# Nanobody variants against a DUF6883 domain-containing protein

Target, a DUF6883 domain-containing protein: MNAPARLEFPIAKAQYLFSSAAEAGVGGDKQKFWREVMGFESPEAIRDAIIAQISLELLQPVGQNDYGERYQAIILVTGRSGVSWQIRTGWIVLFGEDIARFVTAFPQRFGRQQ

Starting nanobody, numbered sequentially along the chain: EVQLVESGGGLVQPGGSLTLSCAASGSVSLIKANAWYRQAPGKKRELVAGINKAGITTYMDSVKGRFTISRDNAKNSVYLQMNSLRAEDTAVYYCAAAVLRGSTITHYWGQGTLVTVSS

Here is the predicted structure of the unmutated complex.
Amino acid sequence: MNAPARLEFPIAKAQYLFSSAAEAGVGGDKQKFWREVMGFESPEAIRDAIIAQISLELLQPVGQNDYGERYQAIILVTGRSGVSWQIRTGWIVLFGEDIARFVTAFPQRFGRQQ
Amino acid sequence: EVQLVESGGGLVQPGGSLTLSCAASGSVSLIKANAWYRQAPGKKRELVAGINKAGITTYMDSVKGRFTISRDNAKNSVYLQMNSLRAEDTAVYYCAAAVLRGSTITHYWGQGTLVTVSS
Repeated sequence: MNAPARLEFPIAKAQYLFSSAAEAGVGGDKQKFWREVMGFESPEAIRDAIIAQISLELLQPVGQNDYGERYQAIILVTGRSGVSWQIRTGWIVLFGEDIARFVTAFPQRFGRQQ
Repeated sequence: EVQLVESGGGLVQPGGSLTLSCAASGSVSLIKANAWYRQAPGKKRELVAGINKAGITTYMDSVKGRFTISRDNAKNSVYLQMNSLRAEDTAVYYCAAAVLRGSTITHYWGQGTLVTVSS
């Protein structure tokens, strides 16, 4: 099993984080974690904040799915509001590739404020 | 291509201070973030401090309040001010730059500079 050689983070993934109510609650009207709790003002700001903390050396394998090897890295991200959170980032290396592709990121405090 | 050259390492007593510098050259306009990492013997390399293009900084817990990362965009240089140094801060410190081309993130590394904190 070879470690990935590079990271890819399409802006569309950051756009999803910027727009989603991820991990602040369940269903309906959710607090926008990235935008409202962390104070990021654009998808690019979210991606830049993750880029600032991530490296290939932080990726840890967490198993396979039908498409590839999954990796995670837990990083400390500070938002424009000054709030810092431990963020779990998820990555996939598709079989036959050496690229870790960003999948998602969410705060380490799973289950809080569901 | 980005080249990074570190300087400022050395021997310092506990409680002392040291400033590390990192000069960047090459395709510096593509740098999205700069960081300092460190690696002590037998340990994994760990992220010490990062700074993004917007000036937002992040620190590992054990250095927060003691270390300050900063960037001088005119000089294409990144600094790590280290105060109240402790023996556990002894490590080789590496400057890193994250470059984004399209969706691809590439890391460039300096050669490393040794910081020894000892009585």

All structures and binding effects here are computed predictions, and none has been checked by experiment.

1. Changing asparagine 52 to threonine in CDR2 and glycine 102 to arginine in CDR3 gives a mutant predicted to bind more tightly than the start. It becomes the incumbent, the design on which further changes are made and judged. Before and after, position 52 only grazes the target's Asp48, Ala49 and Ala52, and position 102 its Arg47. These contacts do not explain the gain, and neither change can be credited alone.

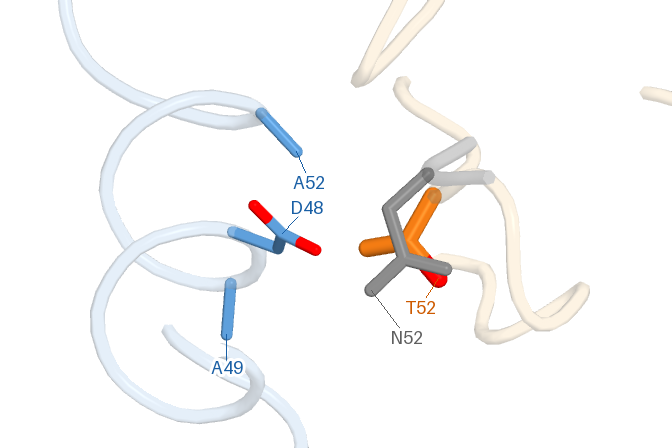
Asparagine 52 to threonine, with the old side chain gray, the new one orange, and target Asp48, Ala49 and Ala52 blue. In every panel, a dashed line is a polar contact in that particular model; the text follows the consensus of the predictions, so the two can differ.

2. With threonine 57 to asparagine in CDR2 and serine 103 to arginine in CDR3, the nanobody is predicted to bind far more weakly. In the incumbent, Thr57 lightly touches target Thr78, and Ser103 forms a backbone-to-backbone hydrogen bond with target Phe9. The mutant cannot be placed reliably on the target, so its contacts offer no way to assign the loss.

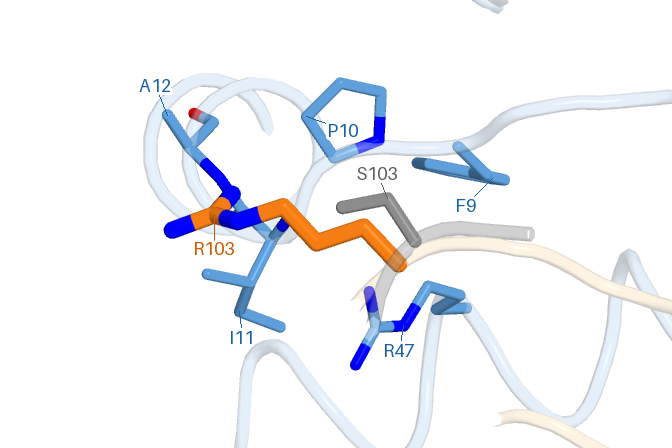
Serine 103 to arginine, overlaid on the incumbent's pose near target Phe9, Pro10 and Arg47.

3. Serine 103 to tryptophan, on its own, yields a mutant predicted to bind far more weakly, with no dependable pose. Serine's bond to target Phe9 uses backbone atoms that tryptophan also has, so the side chain is the likely difficulty. A bulky ring system may fit poorly where the two chains come so close.

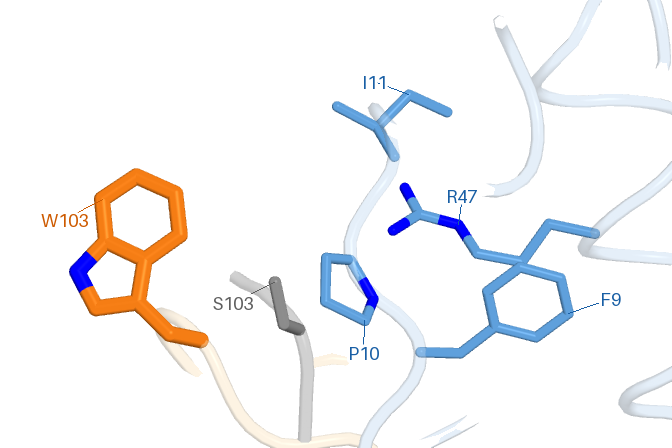
Serine 103 to tryptophan, overlaid on the incumbent's pose near target Phe9, Pro10, Ile11 and Arg47.

4. The mutant combining serine 103 to tyrosine and threonine 104 to phenylalanine in CDR3 is predicted to bind much more weakly. Tyr103 keeps the backbone bond to target Phe9 and lies against Glu8 and Pro10. Phe104 trades threonine's hydrogen bond with target Glu8 for packing against the target's Arg6, Glu8 and Ile99, while binder Thr58 gains a bond to the backbone of target Thr78. The contacts leave the loss unexplained: touching more of the target need not improve a design.

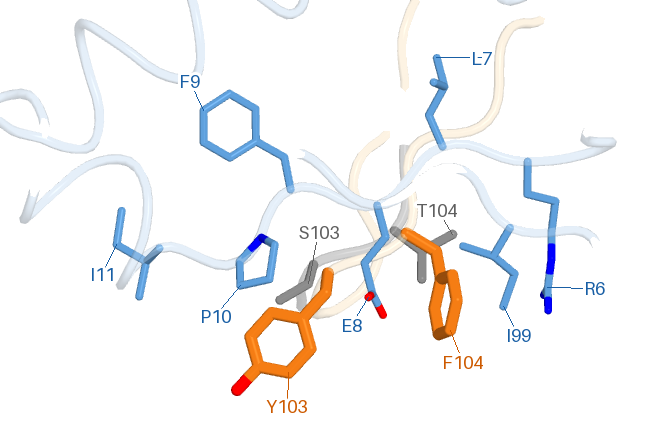
Serine 103 to tyrosine and threonine 104 to phenylalanine, with target Arg6, Glu8, Phe9, Pro10 and Ile99.

5. Changing isoleucine 105 to methionine in CDR3 makes predicted binding far weaker. Ile105 bonds backbone to backbone with target Leu7 and nestles against the target's Leu7 and Ile51, whereas the mutant's placement is uncertain. Methionine is also hydrophobic, but it is unbranched and more flexible, which suggests that shape matters here.

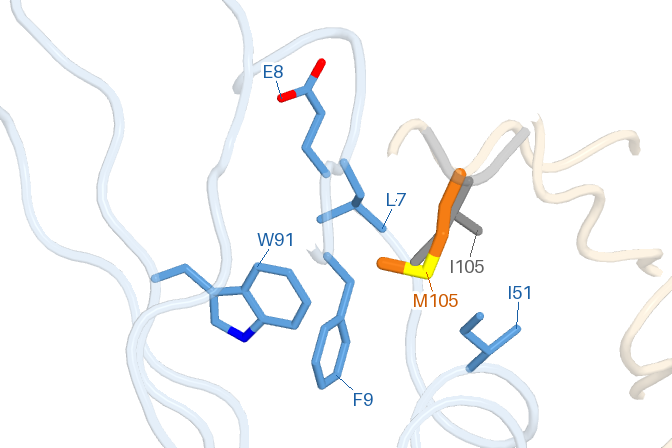
Isoleucine 105 to methionine, with target Leu7, Phe9, Ile51 and Trp91.

6. After leucine 100 to glutamine in CDR3, the nanobody is predicted to bind much more weakly. Leu100 rests against target Arg47 and Ile51, while Gln100 only skims Arg47 and Asp48. Binder His107 gains packing with target Ile54, apparently without compensating. A polar amide is probably a poor partner for isoleucine and the hydrocarbon stretch of arginine.

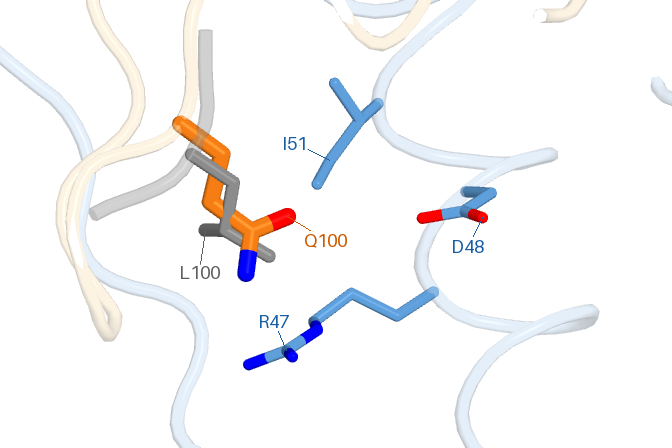
Leucine 100 to glutamine, with target Arg47, Asp48 and Ile51.

7. Histidine 107 to leucine, toward the end of CDR3, gives far weaker predicted binding. Histidine hydrogen-bonds to the backbone of target Ile54; leucine's side chain cannot, and merely brushes target Ser55. Binder Leu100 also loses its packing against target Ile51, so the histidine may help position the rest of the loop.

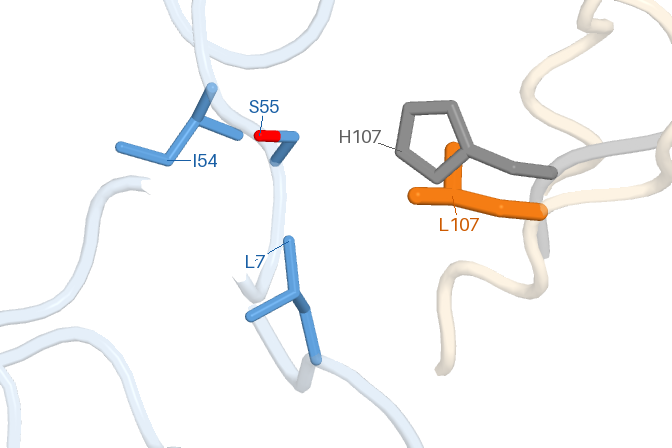
Histidine 107 to leucine, with target Leu7, Ile54 and Ser55.

8. The mutant with threonine 52 to lysine in CDR2 is predicted to bind far more weakly. Thr52 makes only glancing contact with the target's helical Asp48, Ala49 and Ala52, and no reliable pose emerges with lysine. Although the aspartate looks like a natural charge partner, there may be too little room for a long side chain.

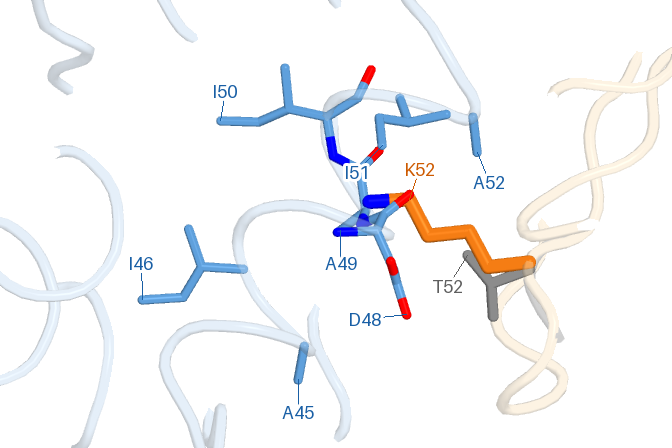
Threonine 52 to lysine, overlaid on the incumbent's pose near target Asp48, Ala49, Ile51 and Ala52.

9. Isoleucine 105 to leucine leaves predicted binding about the same, and the incumbent keeps isoleucine. Leucine preserves both the backbone bond to target Leu7 and the packing against target Leu7 and Ile51. Set beside methionine, this suggests that the site prefers a branched hydrophobic side chain but tolerates a shift in the branch point.

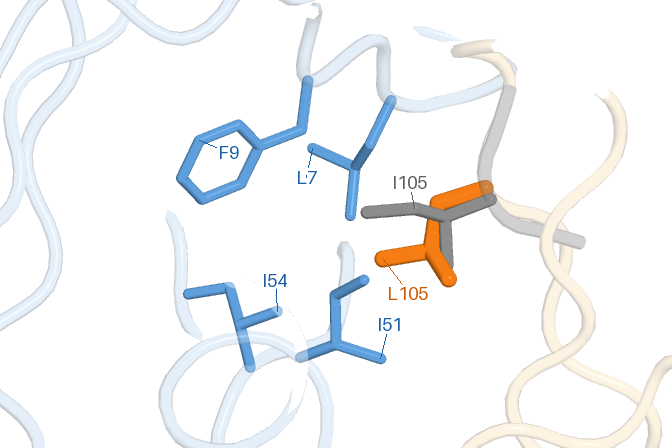
Isoleucine 105 to leucine, with target Leu7, Phe9, Ile51 and Ile54.

10. With threonine 58 to asparagine in CDR2, the design is predicted to bind more weakly. Asparagine still lies against target Gln53 and hydrogen-bonds to target Thr78, but the packing with target Leu76 disappears. Threonine offers a methyl group alongside its hydroxyl, which probably suits this mixed polar and nonpolar surface better than an amide does.

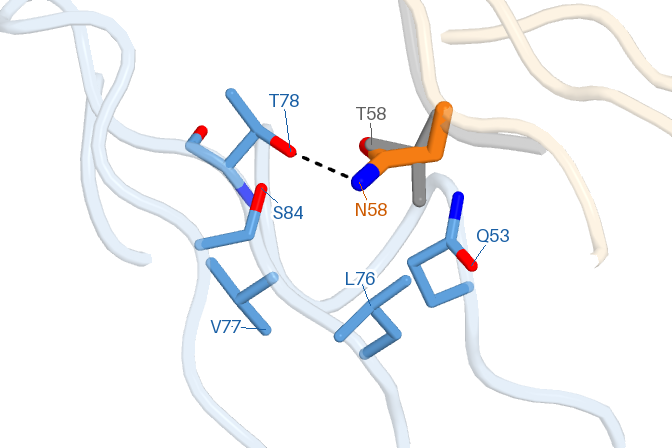
Threonine 58 to asparagine, with target Gln53, Leu76 and Thr78.

11. Threonine 104 to isoleucine produces a mutant predicted to bind more tightly, and it becomes the incumbent. The hydrogen bond to target Glu8 gives way to packing against Arg6 and Glu8 on the target's strand. Both have charged tips on hydrocarbon stems, and covering those stems may be worth more than a bond that water can replace. Phenylalanine also reaches them in mutant 4, but the accompanying change at 103 obscures its effect.

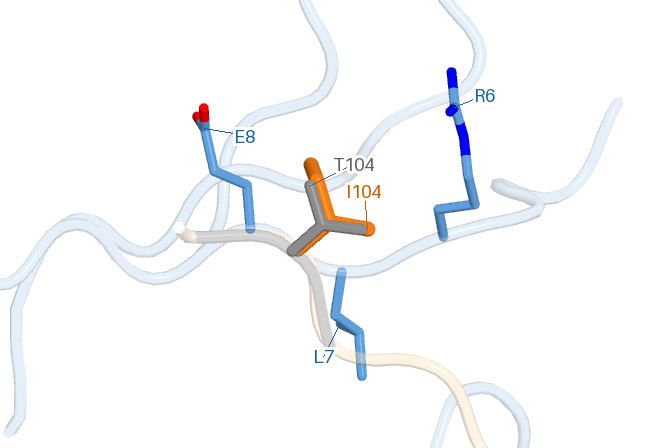
Threonine 104 to isoleucine, with target Arg6, Leu7 and Glu8.

12. Changing threonine 57 to alanine in CDR2 tightens predicted binding, and the change is carried forward. Both residues have only marginal contact with target Thr78, so the interface gives no clear explanation. An indirect effect on the loop, between binder Ile56 and Thr58, is possible.

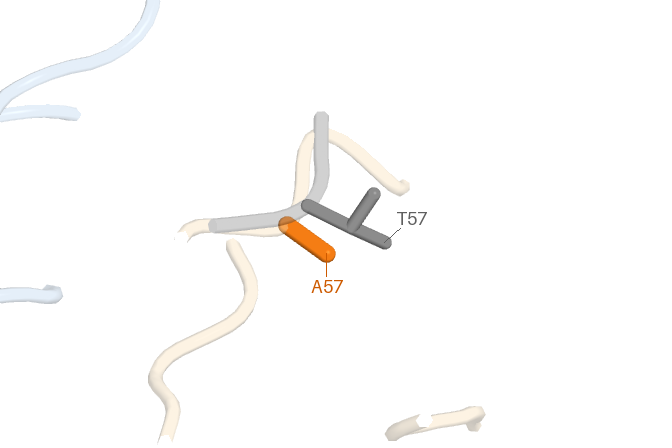
Threonine 57 to alanine, with no target residue near enough to draw.

13. Alanine 98 to valine and serine 103 to leucine, both in CDR3, give a mutant predicted to bind far more weakly. Val98 presses against target Ile51, which alanine hardly reaches. Leu103 retains the backbone bond to target Phe9 and adds packing with Glu8 and Pro10. Binder Lys32 also meets target Ile51, but binder Ala33 and Leu100 lose their packing there, and binder Tyr37 loses its hydrogen bond to target Ser55. Added bulk may shift the interface, though neither change is isolated.

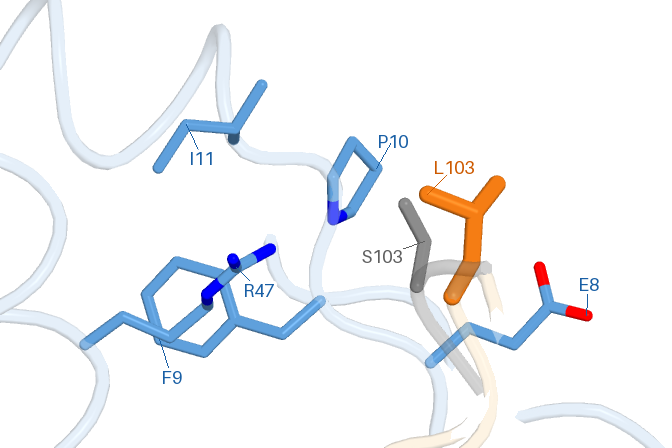
Serine 103 to leucine, with target Glu8, Phe9, Pro10 and Arg47.

14. With alanine 35 to isoleucine in CDR1 and tyrosine 59 to phenylalanine in CDR2, predicted binding is essentially unchanged, and neither change is kept. Ile35 turns a light touch on target Ala52 into packing, while position 59 still just grazes target Leu76. Binder Lys32 and Thr52 gain packing with target Asp48, as does binder Ile56 with target Gly79. Meanwhile, target Ser55 loses its hydrogen bond to binder Tyr37 and its packing with binder His107. The gains and losses may cancel.

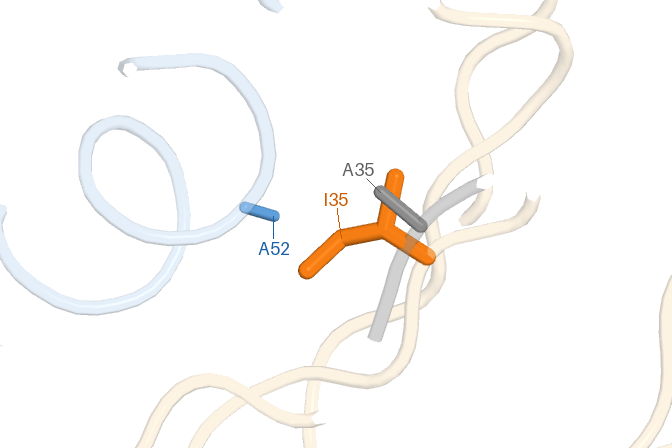
Alanine 35 to isoleucine, with target Ala52.

15. The mutant pairing alanine 33 to valine in CDR1 with threonine 52 to lysine is predicted to bind much more weakly. Both new side chains sit against target Ala52, but position 33 loses target Ile51. Binder Lys32 gains a salt bridge to target Asp48. However, binder Leu47 and Ile56 no longer pack against target Gln53 and Arg80, respectively, and binder Thr58 loses its bond to the backbone of target Thr78. Crowding against the helix is plausible; since lysine alone is damaging in mutant 8, valine's role remains unclear.

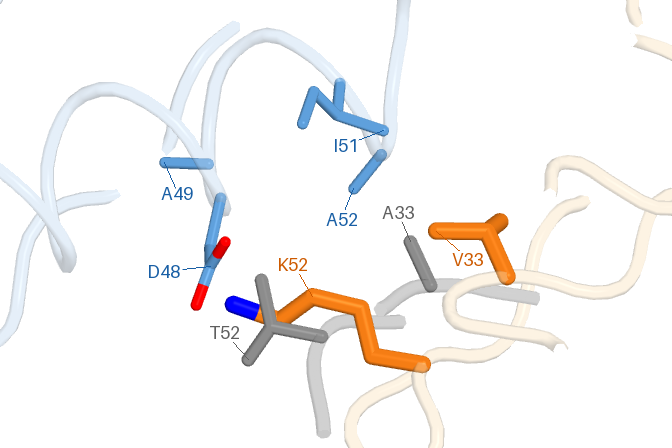
Alanine 33 to valine and threonine 52 to lysine, with target Asp48, Ala49, Ile51 and Ala52.

16. After serine 103 to aspartate, the nanobody is predicted to bind about as tightly as the incumbent, so serine stays. Aspartate keeps the backbone bond to target Phe9, adds packing with Phe9 and Pro10, and forms a salt bridge with target Arg47. The cost of removing water from the charges may offset that gain. Every mutant with a larger residue here fares much worse, suggesting a size limit, although only tryptophan is tested alone.

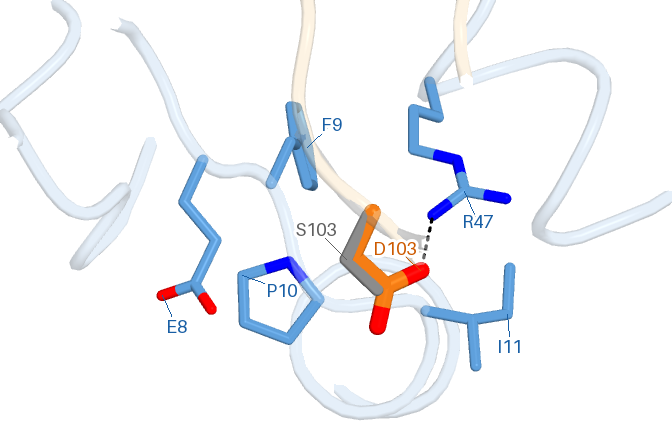
Serine 103 to aspartate, with target Phe9, Pro10 and Arg47.

The best design overall is mutant 12, which carries asparagine 52 to threonine, threonine 57 to alanine, glycine 102 to arginine and threonine 104 to isoleucine. It is predicted to bind far more tightly than the start, and its interface is modeled with confidence.

Final sequence: EVQLVESGGGLVQPGGSLTLSCAASGSVSLIKANAWYRQAPGKKRELVAGITKAGIATYMDSVKGRFTISRDNAKNSVYLQMNSLRAEDTAVYYCAAAVLRRSIITHYWGQGTLVTVSS

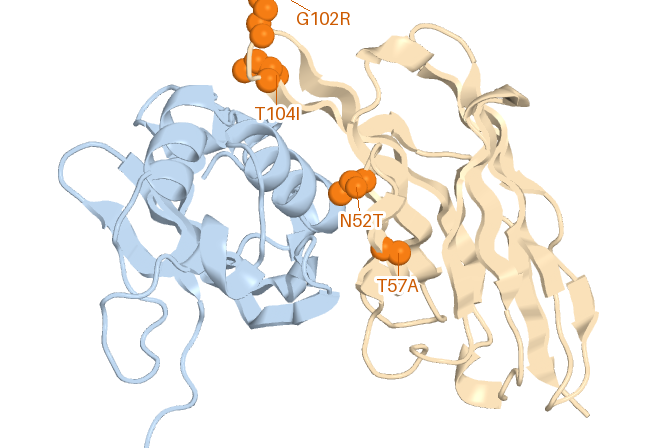
The final complex, with the target pale blue, the binder pale orange and the side chains that differ from the start as orange spheres.

Against this target, the predictions favor a CDR3 whose backbone pairs with target Phe9 and Leu7 through binder positions 103 and 105. The preferred side chains are a compact serine or aspartate at 103, isoleucine at 104, and a branched isoleucine or leucine at 105. Hydrophobic Leu100 covers target Ile51, and His107 supplies a hydrogen bond to the backbone of target Ile54.

Elsewhere, the favored binder sets small Ala33 against the target's Ile51 and Ala52, Ile56 against its Thr78 and Arg80, and Thr58 where it can both pack and hydrogen-bond. Framework Tyr37, Arg45 and Leu47 add a hydrogen bond, a salt bridge and packing with target Ser55, Glu57 and Gln53, respectively, though none is varied. Alanine is favored at binder position 57, and Thr52 and Arg102 are supported as a pair. The predictions argue against lysine at 52, asparagine at 58, glutamine at 100, bulk at 103, methionine at 105 and leucine at 107, and give no advantage to added bulk that displaces existing packing.